The target was the AraC-type arabinose-binding/dimerisation domain-containing protein from Brevibacterium.

Target sequence: MPTPQIVADTSELEVPPRMSGSAWQLTPPERDLDANIITLPAADEIRAHTGPDLDVLIHVLSGSGTLETAADTLDLSPGLIVWLPRRSTRRFLAGPSGLTYFSVHQRKPGLSIGSRPPLRT

Starting nanobody (VHH): EVQLVESGGGLVKPGGSLRLSCAASGFTISYYDMAWFRQAPGKEREFVSAIAFYGDTEYADSVKGRFTISRDNAKNSLYLQMNSLRAEDTAVYYCAADPATDYSVDEKDYDVWGQGTLVTVSS

All structures and binding outcomes described here were computed rather than measured.

The first variant carried Asp56Glu in the nanobody's CDR2 (numbering is sequential along each chain). Asp56 only grazed the target's Gln25 and Arg31. Computed binding went up, and this variant became the reference, the design on which further mutations were made. The pose shifted, and Glu56 formed salt bridges with target Arg31 and Arg107, while binder Glu58 came off target Leu111. The extra methylene probably brought the carboxylate within reach of the arginines.

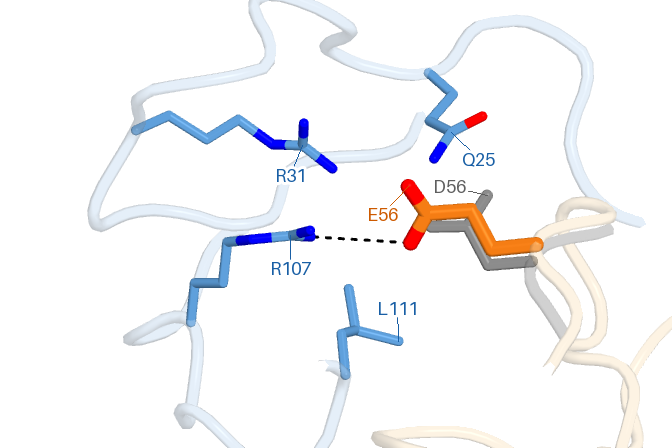
Asp56Glu, with the old side chain in gray, the new one in orange, and target Gln25, Arg31, Arg107 and Leu111 in blue. These views use one predicted model apiece and draw its polar contacts as dashes; the discussion ignores those that don't recur across predictions.

Thr101Ile changed a CDR3 residue that rested on target Pro52 and made a backbone hydrogen bond to target His105. It ranked about the same, so threonine stayed. Isoleucine kept the hydrogen bond and packed against His105 instead of Pro52, apparently an even trade.

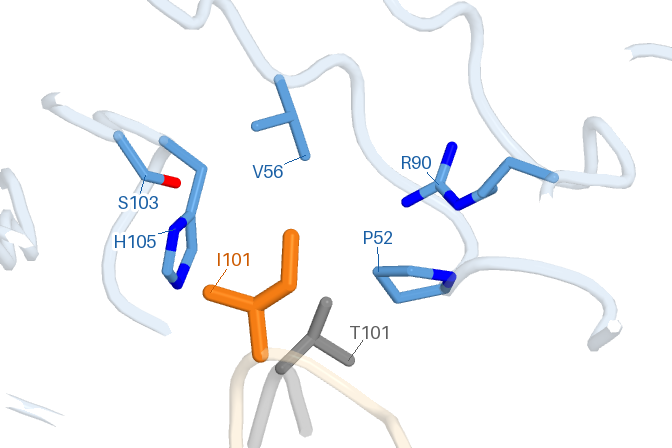
Thr101Ile among target Pro52, Val56, Arg90, Ser103 and His105.

Tyr59Asn, in CDR2, replaced a tyrosine with no consistent target contact. Computed binding was essentially unchanged, and the mutation was dropped. Asparagine made no lasting contact either, suggesting that this position contributed little to the interface.

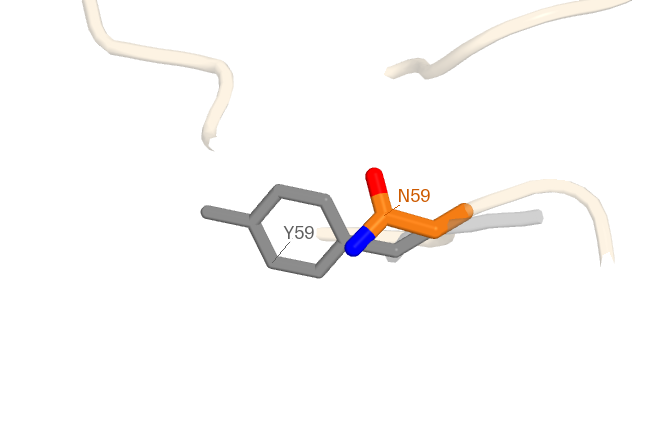
Tyr59Asn, with no target residue near enough to be drawn.

Next came Tyr31Ile in CDR1. The tyrosine lay against target Ser20, Gly21, Leu40, Asp44 and Ile46, and also hydrogen-bonded to Asp44. This variant ranked worse and was set aside. In a shifted pose, isoleucine touched target Gly21, Ile38 and Ile46, and binder Thr101 lost its backbone bond to target His105. A shorter, branched side chain probably could not replace a broad ring with a polar tip.

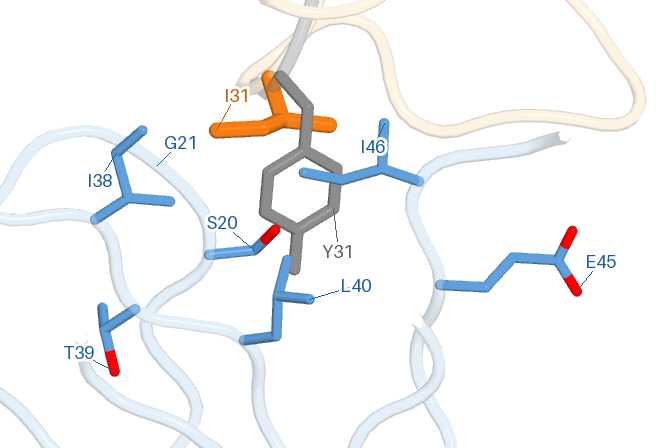
Tyr31Ile with target residues including Ser20, Gly21, Ile38, Leu40 and Ile46.

Two CDR3 mutations were then made together, Tyr103Leu and Val112Trp. Tyr103 had a backbone hydrogen bond to target Arg116, and Val112 just brushed target Arg47. The pair ranked better, and both entered the reference.

Leu103 had no steady partner, and Trp112 still only brushed Arg47. The gains lay elsewhere: the backbone of binder Gly26 hydrogen-bonded to Arg47, binder Tyr32 bonded to that arginine's backbone, and binder Ala100 settled against target Pro52. Thr101's bond to target His105 was lost. The benefit may have come from small loop adjustments, but neither mutation could be credited alone.

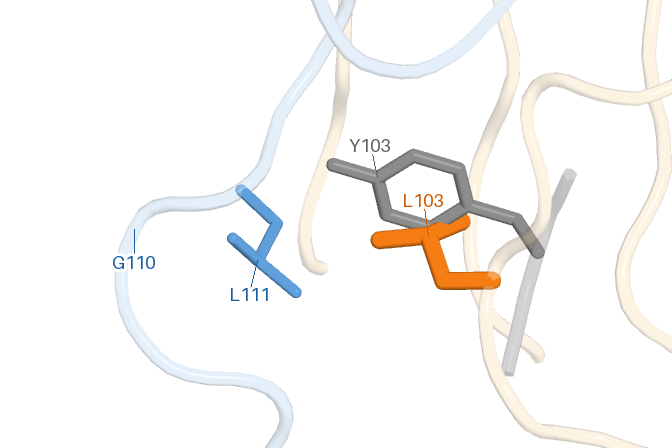
Tyr103Leu beside target Gly110 and Leu111.

Ser30Met and Tyr31Phe were combined in CDR1. Ser30 touched and hydrogen-bonded to target Ser20, while Tyr31 occupied the patch around target Leu40, Asp44 and Ile46. Computed binding went down sharply, and neither was kept. The nanobody could no longer be placed reliably, so there were no new contacts to interpret. Removing two hydrogen-bonding hydroxyls may have been responsible, as may the bulk of methionine.

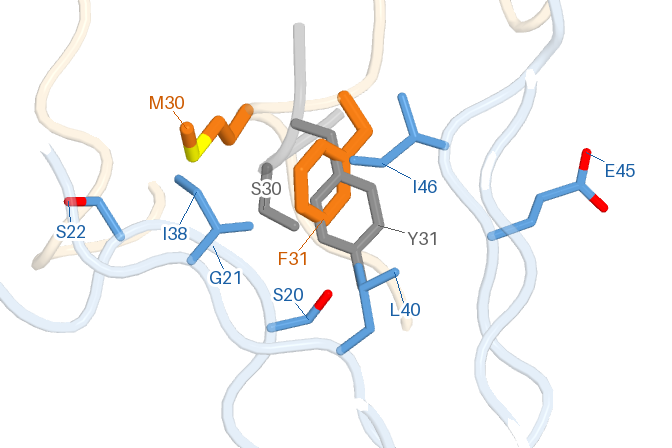
Ser30Met and Tyr31Phe with target residues including Ser20, Gly21, Leu40 and Ile46.

At the neighboring position, Tyr32Asp replaced the tyrosine that hydrogen-bonded to the backbone of target Arg47. Computed binding went up, making this the new reference. Asp32 formed a salt bridge with Arg47, and the pose shifted so that binder Phe27 and Pro99 also packed against that arginine. Thr101 regained its bond to target His105. In exchange, binder Val2 and Gly26 let go of Arg47, and Ala100 left target Pro52. Giving the arginine a complementary charge, with new packing around it, probably outweighed those losses.

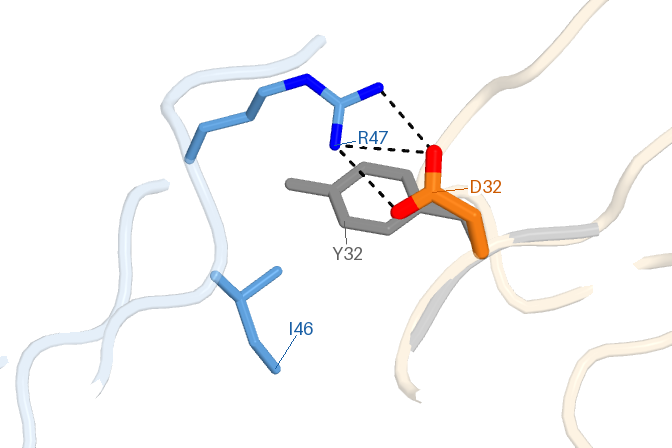
Tyr32Asp next to target Ile46 and Arg47.

Val105Trp enlarged a CDR3 side chain that leaned on target Leu111. The ranking hardly moved, and valine was retained. Tryptophan leaned on the same leucine, so its extra surface apparently found nothing more to cover.

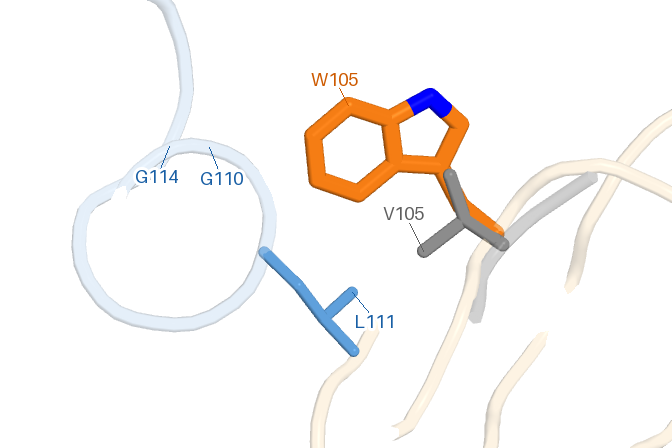
Val105Trp near target Gly110, Leu111 and Gly114.

Leu103Phe revisited a CDR3 position where leucine had no persistent contact with the target. Computed binding stayed level, and the reference kept leucine. Phenylalanine found no partner either, which likely explains why the ring made little difference.

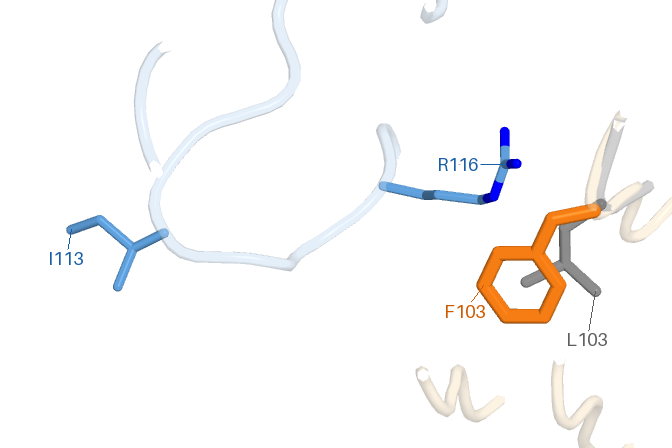
Leu103Phe with target Ile113 and Arg116.

Another variant paired Ser30Tyr in CDR1 with Tyr54Glu in CDR2. Ser30 hydrogen-bonded to target Ser20, and Tyr54 lay across target Gln25 and Asn36. It ranked far worse and was discarded. No dependable pose emerged. Tyrosine may have been too large for position 30, or glutamate may have sacrificed ring packing while adding negative charge near target Asp34. Both double mutants that lost their pose had altered Ser30, which cast suspicion on that change without isolating it.

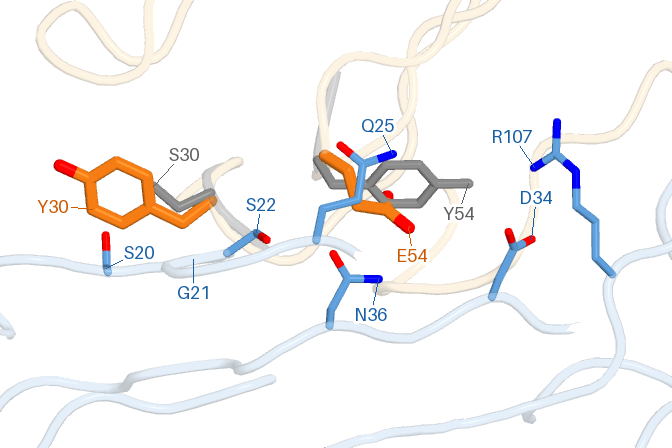
Ser30Tyr and Tyr54Glu laid onto the earlier design's pose, with target residues including Ser20, Gln25, Asp34 and Asn36.

Asp32Thr and Asp106Ser replaced two binder aspartates, the first salt-bridged to target Arg47 and the second, in CDR3, in marginal contact with target Arg116. Computed binding went down, so both aspartates stayed.

Neither new residue held a steady contact. As the pose shifted, binder Val2 and Gly26 returned to Arg47, Ala100 met target Gly51, and Glu56 moved away from the like charge of target Asp34. However, Pro99 came off Arg47, and Thr101 lost its bond to target His105. The missing salt bridge seemed the likeliest cause, although Asp106Ser could have contributed.

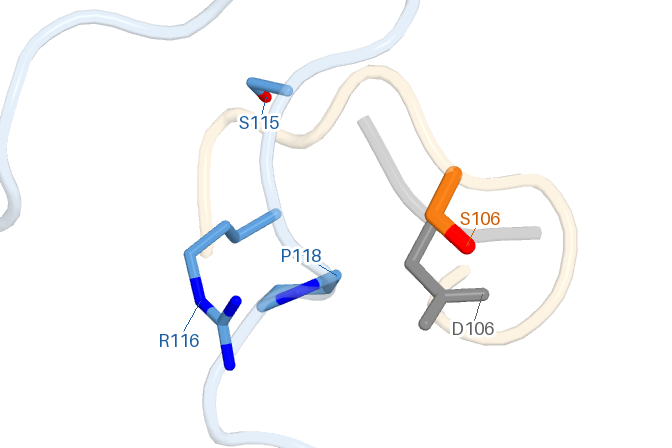
Asp106Ser near target Ser115, Arg116 and Pro118.

Pro99Ala changed a CDR3 proline nestled against target Ile46, Arg47 and His49. The variant ranked worse and was not carried forward. Alanine still touched Arg47 and His49 and added a backbone hydrogen bond to His49, while binder Asp111 gained a salt bridge to Arg47. But the Ile46 contact disappeared, as did those of binder Phe27, Thr101 and Asp102 with target Arg47, His105 and Leu54, respectively. Proline's ring probably both filled this spot and held the loop in shape.

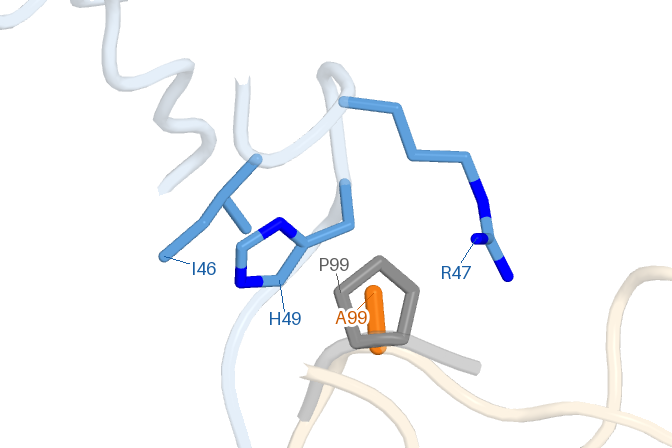
Pro99Ala against target Ile46, Arg47 and His49.

Pro99Tyr put an aromatic side chain where the proline met those same three target residues. Computed binding dropped steeply, leaving the reference as it was. Tyrosine packed against Ile46 and His49 but not Arg47, the pose shifted, and binder Thr101 replaced Asp102 on target Pro52. Extra bulk seemed no substitute for proline's compact shape and restrained backbone.

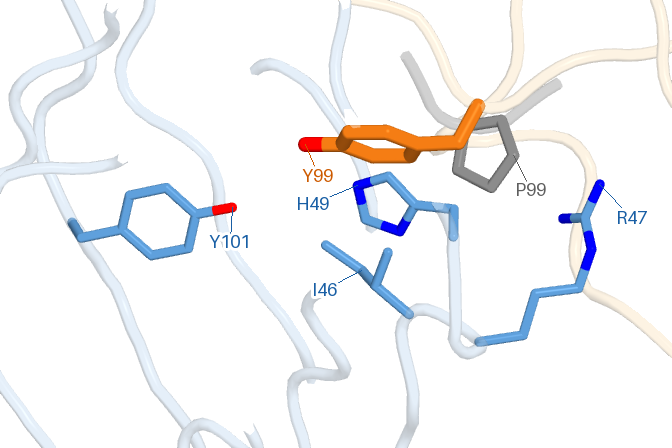
Pro99Tyr with target Ile46, Arg47, His49 and Tyr101.

Asp109Glu lengthened a CDR3 residue that had paired with target Arg87 in the starting design but had no stable contact in the reference. It ranked about equally and was not adopted. Glutamate did form a salt bridge with Arg87, so the contacts alone did not explain the flat result. An exposed ion pair may gain little in competition with water.

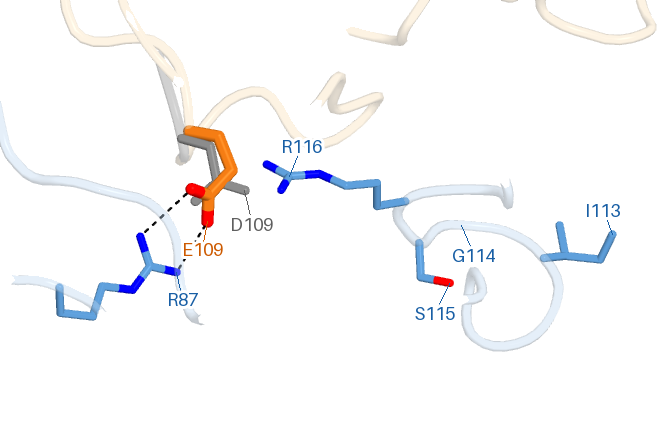
Asp109Glu with target residues including Arg87, Ile113 and Arg116.

Pro99Ser placed a small polar residue at the proline's contact with target Ile46, Arg47 and His49. This one ranked far worse, and proline remained. Serine hydrogen-bonded to Arg47 and touched His49, but it missed Ile46, and binder Asp102 came off target Leu54. All three replacements lost part of proline's packing and one of Asp102's contacts, consistent with a role in shaping the loop. The contacts did not show why serine fared worse than alanine.

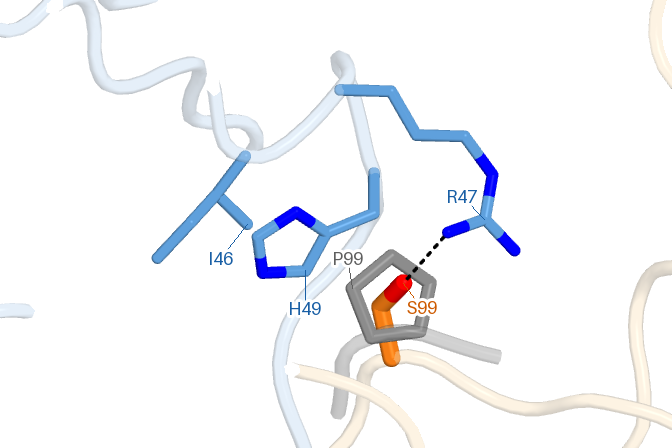
Pro99Ser beside target Ile46, Arg47 and His49.

The best design overall carried Tyr32Asp, Asp56Glu, Tyr103Leu and Val112Trp. It ranked far better than the starting nanobody, and its interface was predicted with confidence.

Final sequence: EVQLVESGGGLVKPGGSLRLSCAASGFTISYDDMAWFRQAPGKEREFVSAIAFYGETEYADSVKGRFTISRDNAKNSLYLQMNSLRAEDTAVYYCAADPATDLSVDEKDYDWWGQGTLVTVSS

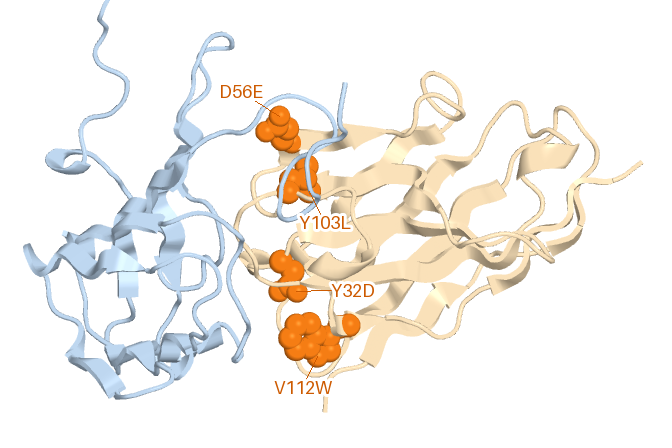
The whole final complex, with the target in pale blue, the binder in pale orange and side chains that differ from the start as orange spheres.

Taken together, the predictions favored a binder that surrounded target Arg47, with an aspartate at position 32 for charge and Phe27, Pro99 and Trp112 for packing. They also preferred glutamate to aspartate at binder position 56, which in the final model paired with target Arg107 despite lying near Asp34.

The clearest residues to preserve were the binder's Pro99, against target Ile46, Arg47 and His49, and Tyr31, with its broad packing and hydrogen bond to target Asp44. A small polar residue at 30 and a ring at 54 looked prudent, though both were tested only in double mutants. Binder Phe53 on target Ile38, Thr101's backbone bond to target His105, Asp102 on target Pro52 and Leu54, and Val105 on target Leu111 also supported the modelled interface.

Larger side chains at binder positions 103, 105 and 109 brought no computed gain. The predictions argued against replacing Pro99, trading Tyr31 for a smaller aliphatic residue, or swapping out the interface's hydrogen-bonding and salt-bridging residues two mutations at a time without supplying equivalent contacts.